Recognizing a mixed surface on the molybdopterin synthase catalytic subunit

A surface that mixes aromatic rings, exposed backbone and charged side chains poses a problem of matching: a binder must cover the nonpolar parts while replacing the water it strips from the polar ones. Here the surface belongs to a bacterial molybdopterin synthase catalytic subunit, and the binder is an antibody Fv. All structures and effects described are computed predictions, judged at the interface, and none is measured.

Target: MRVRVQREDFDPGAEIAALTDGRTDIGAVVSFTGLVRARNEAAGVAAMTLEHYPGMTERELERIVAQAEDRWPLQGVRVIHRYGTLYPGDRIVLVVTASAHRAAAFEAADFLMDYLKTRAPFWKLEDREDGQTWVAARDSDDTAAERWRNTPPESA

Starting Fv: VH: QVQLQQWGAGLLKPSETLSLTCAVYGVFFSDDYWYWIRQPPGKGLEWIGEINLEEYTRYNPSLKSRVTISVDTSKNQFSLKLSSVTAADTAVYYCARLRFDFSDGVYFYSDIWGQGTMVTVSS VL: DIQMTQSPSSLSASVGDRVTITCRASQSISSYLNWYQQKPGKAPKLLIYAASSLQSGVPSRFSGSGSGTDFTLTISSLQPEDFATYYCQQTYPPLFTFGQGTKLEIK

The two are predicted to dock like this:
Amino acid sequence: MRVRVQREDFDPGAEIAALTDGRTDIGAVVSFTGLVRARNEAAGVAAMTLEHYPGMTERELERIVAQAEDRWPLQGVRVIHRYGTLYPGDRIVLVVTASAHRAAAFEAADFLMDYLKTRAPFWKLEDREDGQTWVAARDSDDTAAERWRNTPPESA
Amino acid sequence: QVQLQQWGAGLLKPSETLSLTCAVYGVFFSDDYWYWIRQPPGKGLEWIGEINLEEYTRYNPSLKSRVTISVDTSKNQFSLKLSSVTAADTAVYYCARLRFDFSDGVYFYSDIWGQGTMVTVSS
Amino acid sequence: DIQMTQSPSSLSASVGDRVTITCRASQSISSYLNWYQQKPGKAPKLLIYAASSLQSGVPSRFSGSGSGTDFTLTISSLQPEDFATYYCQQTYPPLFTFGQGTKLEIK
Repeated sequence: MRVRVQREDFDPGAEIAALTDGRTDIGAVVSFTGLVRARNEAAGVAAMTLEHYPGMTERELERIVAQAEDRWPLQGVRVIHRYGTLYPGDRIVLVVTASAHRAAAFEAADFLMDYLKTRAPFWKLEDREDGQTWVAARDSDDTAAERWRNTPPESA
Repeated sequence: QVQLQQWGAGLLKPSETLSLTCAVYGVFFSDDYWYWIRQPPGKGLEWIGEINLEEYTRYNPSLKSRVTISVDTSKNQFSLKLSSVTAADTAVYYCARLRFDFSDGVYFYSDIWGQGTMVTVSS
Repeated sequence: DIQMTQSPSSLSASVGDRVTITCRASQSISSYLNWYQQKPGKAPKLLIYAASSLQSGVPSRFSGSGSGTDFTLTISSLQPEDFATYYCQQTYPPLFTFGQGTKLEIK
């Protein structure tokens, strides 16, 4: 499936192979793997916990993948996003785009990642002074997604 | 146009199981979540839980041990069961549609509600 | 849990008045806030979603504003049909919570 939201880890190399195996119409593949960083060294082991809205999250991700396919000539797309408790070094997200054209593959992957960072319907469990609370993962990066809203689709 | 109609027994004795059904007209189940809310007499609204066509459920933690929401896609209906009722479960119960909008955020809202069913649990 | 506190709990006003009802969240909820109107014996009716977006079919005298923790519902010129109880609702998953309500009565 081209969009998956799952607790389990994934294998980026296997996903690229599955998308490209036996095909001759692909000239470029771009992949991005997002990883958990150890950002807050003062807190020691900084796990993050992500949740989503089952069904709705997948449908919204399918919708934005369809937007990328409308904007760029893509021969394949794979988006995998994890949820649950993740530790530093764990894979979070995979985006793979395949196209006959290098520029299309790069730009579509960048578009999808900007969306995932700013608008994807995931919630992160955060420690706050009054206890733990769920917050939208997208709160800090709305500006990055705005560039793609107003940018015309590129010609193939 | 979308409409919700609900029914079920309105008078229960303590320890019985509340059972309500909500029928959905004018829309396909697969697009939205469908949920139950209650309102005790003279009080505010309390979310009970929700379900989608794929039977993913989420329940209010305070009720989770006693609540079951289910869907019957062949009849375009969803239902609420609340077990082991007490007088504290006396309320008007509503079914509703949970819409979402991802245009520049993740916005949830309830645009269509059932007519309400008064459920009284005798003391 | 995110607690929603409405002010005032009740309000008396006359037809034609400008009415303001407020809602405060215990933490920032960005703009994930809805307003509902409820008349006695009736189901709630959506007025405003996403803090300021007017639902289709709702009169333009209703408006919503605010972000973060402080939100306001305004009725610019009160009509007889506007006497009701008003609820805010925050929509940060996993648990959506309502304010306790504001009852708007005839003066």

Residues are numbered sequentially along each chain, without an antibody numbering scheme. Each step is compared with the parent sequence, the best design up to that point.

Modeling suggests that, upon heavy-chain Tyr33Arg, the binder loses much of its affinity. In the parent, this CDR-H1 tyrosine lies against target Tyr53 and hydrogen-bonds to the backbone of target Pro54. The variant has no reliable pose, but a flexible, charged side chain is plausibly a poor substitute for a ring that does both jobs.

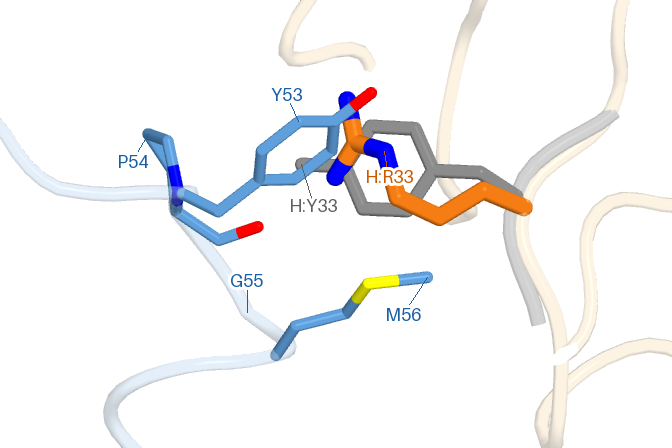
Heavy-chain Tyr33Arg is overlaid on the parent pose near target Tyr53 and Pro54, with the old side chain gray, the new one orange and target residues blue. These views use one predicted model apiece and draw its polar contacts as dashes; the description keeps to bonds found in a majority of the models.

The next step is heavy-chain Tyr33Arg + Phe108Tyr, and predicted binding worsens sharply. Phe108, in CDR-H3, touches target Tyr53, Met56 and Trp123 in the parent. The variant cannot be placed with confidence, and since Tyr33Arg is so costly alone, the effect of the added hydroxyl is unknown.

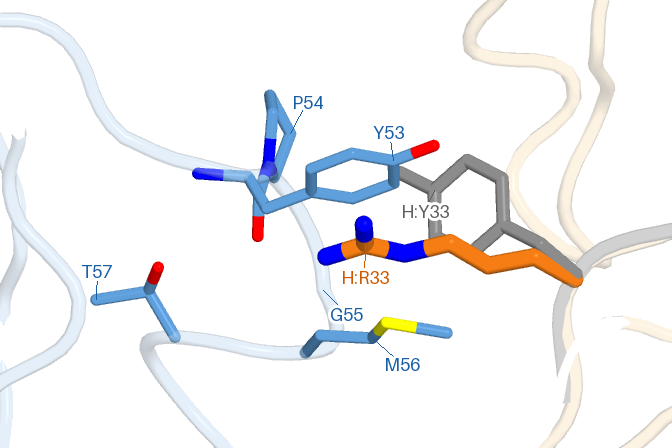
Heavy-chain Tyr33Arg, from the double variant, is overlaid on the parent pose beside target residues Tyr53 to Thr57.

Heavy-chain Tyr33His appears to impair modeled binding severely. The pose is again uncertain. Histidine keeps an aromatic ring, but a smaller, more polar one, probably too short to both cover target Tyr53 and reach the Pro54 backbone.

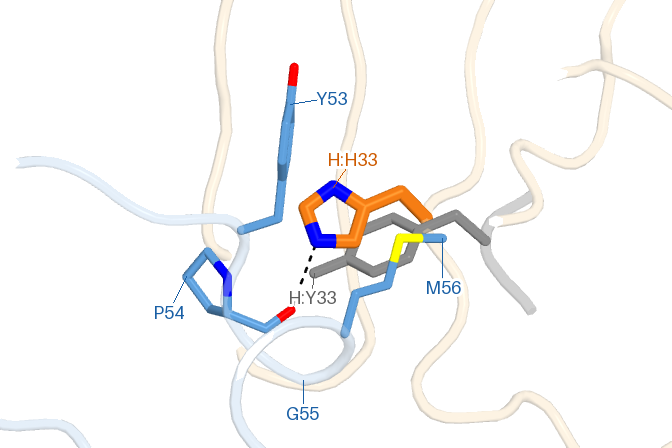
Heavy-chain Tyr33His is shown with target Tyr53, Pro54, Gly55 and Met56.

For heavy-chain Tyr33Lys + light-chain Tyr92Asn, the predicted direction is steeply downward. The pair removes the ring beside target Tyr53 and a CDR-L3 ring resting on target Val135. No dependable pose emerges, and the loss cannot be divided between the mutations.

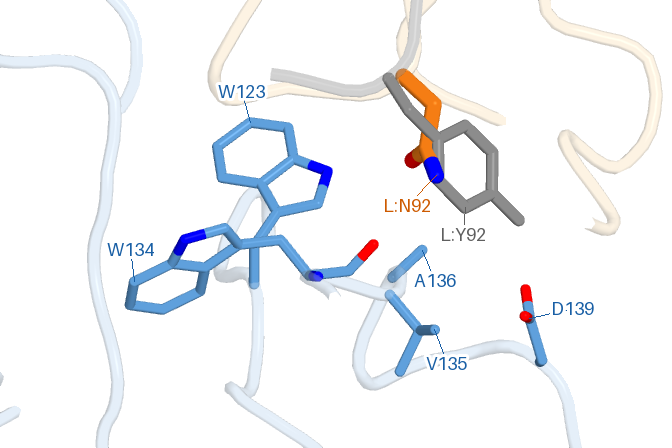
Light-chain Tyr92Asn is overlaid on the parent pose near target Trp134, Val135 and Ala136.

Modeling indicates that, with heavy-chain Tyr33Phe, the binder loses affinity, though less than with arginine or histidine. Phenylalanine lacks only the hydroxyl. Although the pose is unresolved, the comparison suggests that the ring provides part of tyrosine's value and the hydrogen bond to target Pro54 another part.

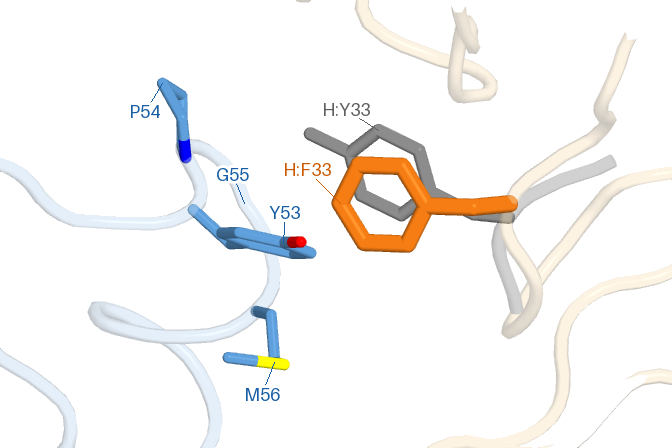
Heavy-chain Tyr33Phe is shown beside target residues Tyr53 to Met56.

Light-chain Tyr32Phe comes next, and predicted binding holds about level. The CDR-L1 tyrosine rests on target Ala136, whereas phenylalanine only grazes target Arg138. This hydroxyl seems to matter little in the present pose, and the parent sequence stays.

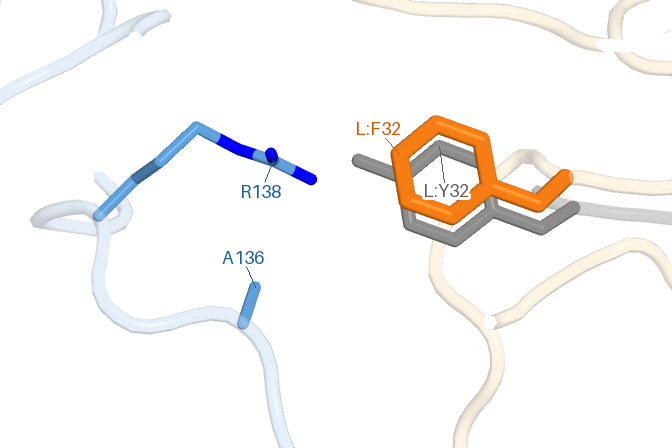
Light-chain Tyr32Phe is shown with target Ala136 and Arg138.

Heavy-chain Asp31Asn + Gly105Tyr appears to weaken modeled binding. In the parent, Asp31 in CDR-H1 just brushes target Arg59, and Gly105 in CDR-H3 is in marginal contact with target Arg119 and Arg138. Losing a negative charge near arginine could hurt, as could crowding the loop with a ring, but without a trustworthy pose neither cause is established.

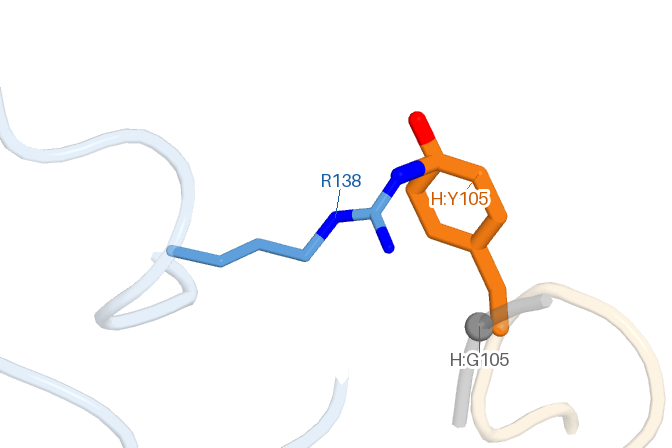
Heavy-chain Gly105Tyr is shown near target Arg138.

For heavy-chain Phe108Met, the computed direction of binding is upward. Methionine keeps the contacts with target Tyr53 and Trp123 and gives up the one with Met56, which heavy-chain Tyr33 now touches. The contacts alone do not explain the gain, although a flexible nonpolar chain may fit against the two rings more easily than a third rigid ring. Met108 enters the parent sequence.

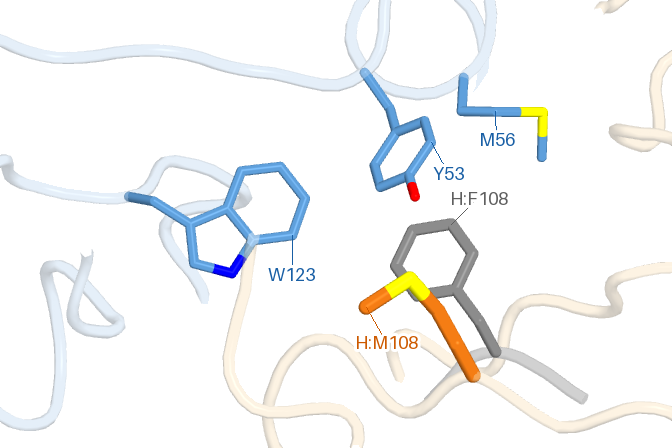
Heavy-chain Phe108Met is shown with target Tyr53, Met56 and Trp123.

Modeling suggests that, upon heavy-chain Tyr33Asp + Tyr56Arg, affinity falls a long way. Both tyrosines engage target Pro54 in the parent, Tyr33 by its hydrogen bond and Tyr56, from CDR-H2, by packing. The variant has no settled pose. Charged groups probably suit this uncharged patch poorly, though neither mutation is tested alone.

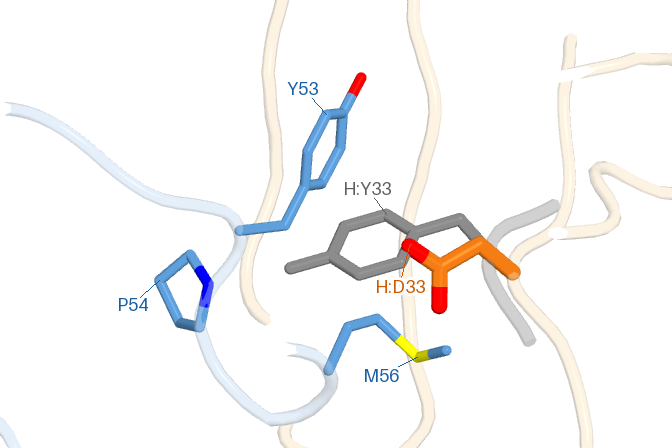
Heavy-chain Tyr33Asp is overlaid on the parent pose near target Tyr53, Pro54 and Met56.

With heavy-chain Tyr33Thr + Phe102Lys, predicted binding worsens greatly. Phe102, in CDR-H3, normally lies across target Met56, Glu60 and Pro121. Lysine might in principle pair with Glu60, but no credible pose supports this, and the loss of Tyr33 could by itself account for the decline.

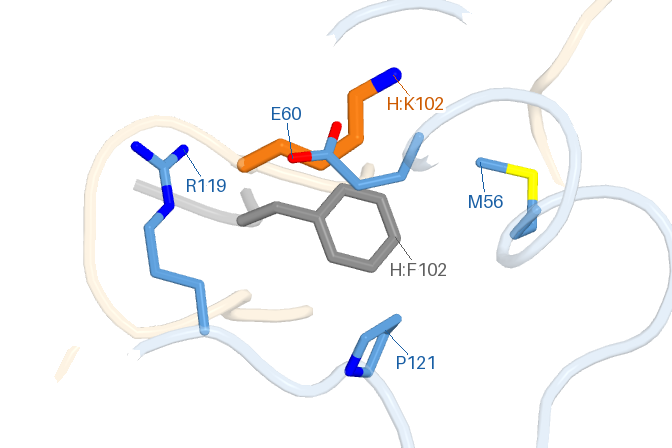
Heavy-chain Phe102Lys is overlaid on the parent pose among target Met56, Glu60, Arg119 and Pro121.

Heavy-chain Tyr33Asp + light-chain Phe96Leu appears to impair modeled binding heavily. Phe96, in CDR-L3, has only a glancing contact with target Tyr53, so the short, charged replacement for Tyr33 is the likelier cause. The pose is too uncertain to confirm this.

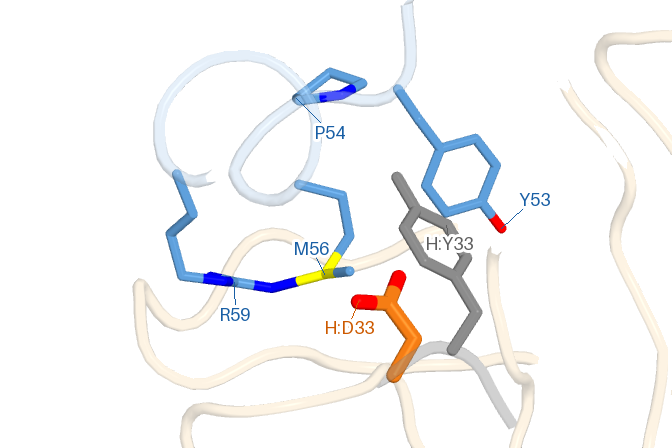
Heavy-chain Tyr33Asp is shown with target Tyr53, Pro54, Met56 and Arg59.

For light-chain Pro93Ser + Pro94Ile, the predicted direction is steeply upward. These CDR-L3 prolines touch target Trp123 and Trp134, respectively. Afterward, Ser93 lies against Trp134, while Ile94 reaches target Glu51, His52, Tyr53 and Trp123. Replacing prolines frees the backbone and restores its amide hydrogens, which may let the loop seat a branched nonpolar side chain among the target's rings.

The whole pose shifts as well. On the heavy chain, Glu54 gains a salt bridge to target Arg59, Arg58 a hydrogen bond to the target His52 backbone, and Val106 a contact with target Arg138. Heavy-chain Tyr33 leaves target Met56, and hydrogen bonds from heavy-chain Glu50 to target Tyr53 and from the heavy-chain Asp104 backbone to target Arg138 are lost. The gain belongs to the pair, and both mutations are carried forward.

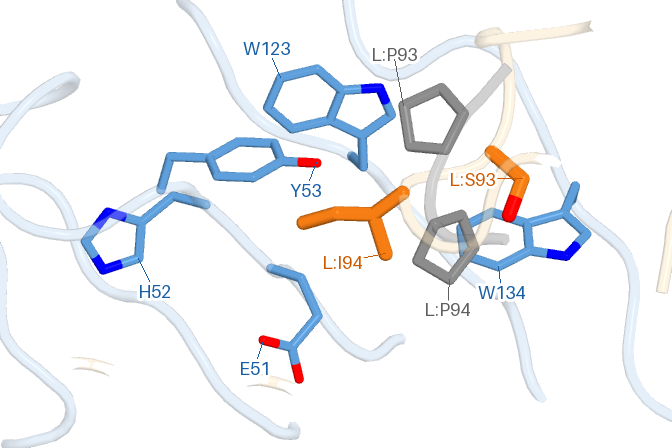
Light-chain Pro93Ser + Pro94Ile is shown with target Glu51, His52, Tyr53, Trp123 and Trp134.

Modeling indicates that, with heavy-chain Asp31Tyr + light-chain Ser31Phe, the binder loses affinity. Asp31 by now forms a salt bridge with target Arg59, whereas tyrosine merely packs against Arg59 and Gly55. The bridge from heavy-chain Glu54 also disappears, as do contacts of light-chain Ile2 and Tyr92 with target Trp134, although the heavy-chain Glu50 hydrogen bond returns. Light-chain position 31 makes no lasting contact in either form, so the lost charge pairing is the likelier explanation.

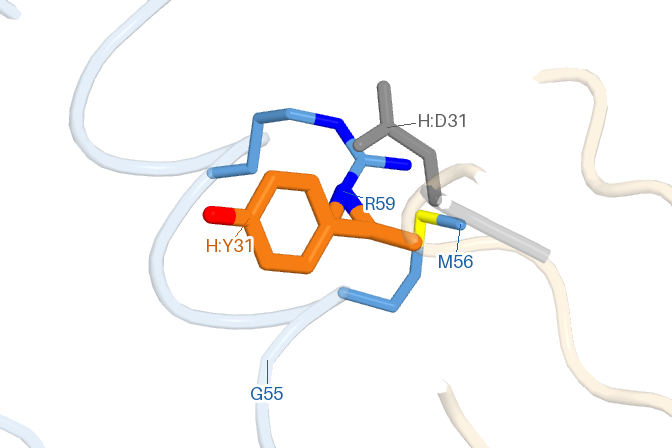
Heavy-chain Asp31Tyr is shown with target Gly55, Met56 and Arg59.

The next step is heavy-chain Gly105Arg + light-chain Tyr92Ile, and predicted binding improves. Where glycine has no stable contact, Arg105 forms a salt bridge with target Asp139. Ile92 keeps the packing on target Trp134 and Val135 but gives up tyrosine's contact with Ala136 and its hydrogen bonds to Trp123 and Ala136. Light-chain Tyr32 trades a hydrogen bond to target Arg138 for packing on Ala136, heavy-chain Val106 moves from target Arg138 to Arg119, and heavy-chain Phe100 gains target Trp123. The new charge pair may drive the gain, but neither mutation is isolated. Both are kept.

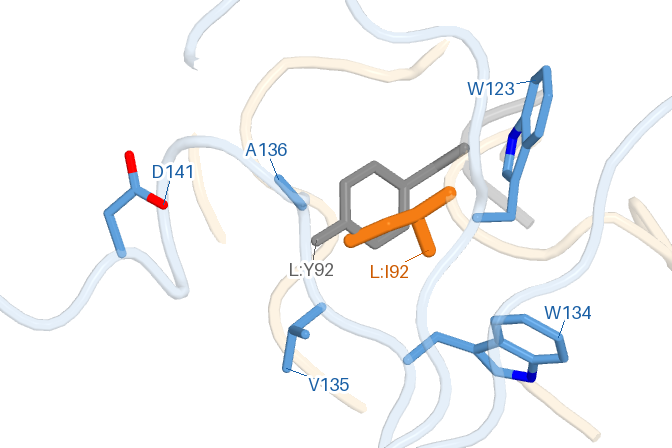
Light-chain Tyr92Ile is shown with target Trp123, Trp134, Val135, Ala136 and Asp141.

The best design overall carries heavy-chain Gly105Arg + Phe108Met and light-chain Tyr92Ile + Pro93Ser + Pro94Ile. It is predicted to bind far better than the starting Fv, and its modeled interface is confident.

Final Fv: VH: QVQLQQWGAGLLKPSETLSLTCAVYGVFFSDDYWYWIRQPPGKGLEWIGEINLEEYTRYNPSLKSRVTISVDTSKNQFSLKLSSVTAADTAVYYCARLRFDFSDRVYMYSDIWGQGTMVTVSS VL: DIQMTQSPSSLSASVGDRVTITCRASQSISSYLNWYQQKPGKAPKLLIYAASSLQSGVPSRFSGSGSGTDFTLTISSLQPEDFATYYCQQTISILFTFGQGTKLEIK

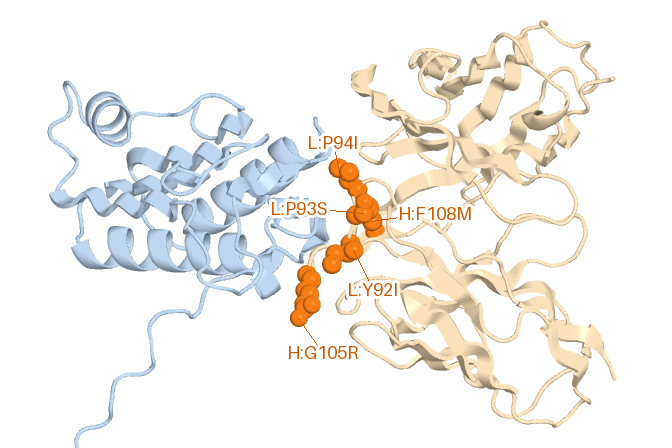
The final complex is shown with the target pale blue, the binder pale orange and the side chains that differ from the start as orange spheres.

The predictions favor a nonpolar center built around target Tyr53, Pro54, Met56 and Trp123. Heavy-chain position 33 calls for tyrosine, which offers both a ring and a hydrogen bond to the backbone. Methionine is preferred to phenylalanine at heavy-chain 108, while heavy-chain Tyr56, Phe100, Phe102 and Val106 supply the surrounding packing. In the light chain, Ser93 with Ile94 is favored over two prolines, and Ile92 keeps target Trp134 and Val135 covered.

Around this center, the models favor complementary charges: heavy-chain Asp31 and Glu54 facing target Arg59, and heavy-chain Arg105 facing target Asp139, though none is tested alone. They argue against charged, small or hydroxyl-free replacements for heavy-chain Tyr33 and, more tentatively, against removing the negative charge beside target Arg59.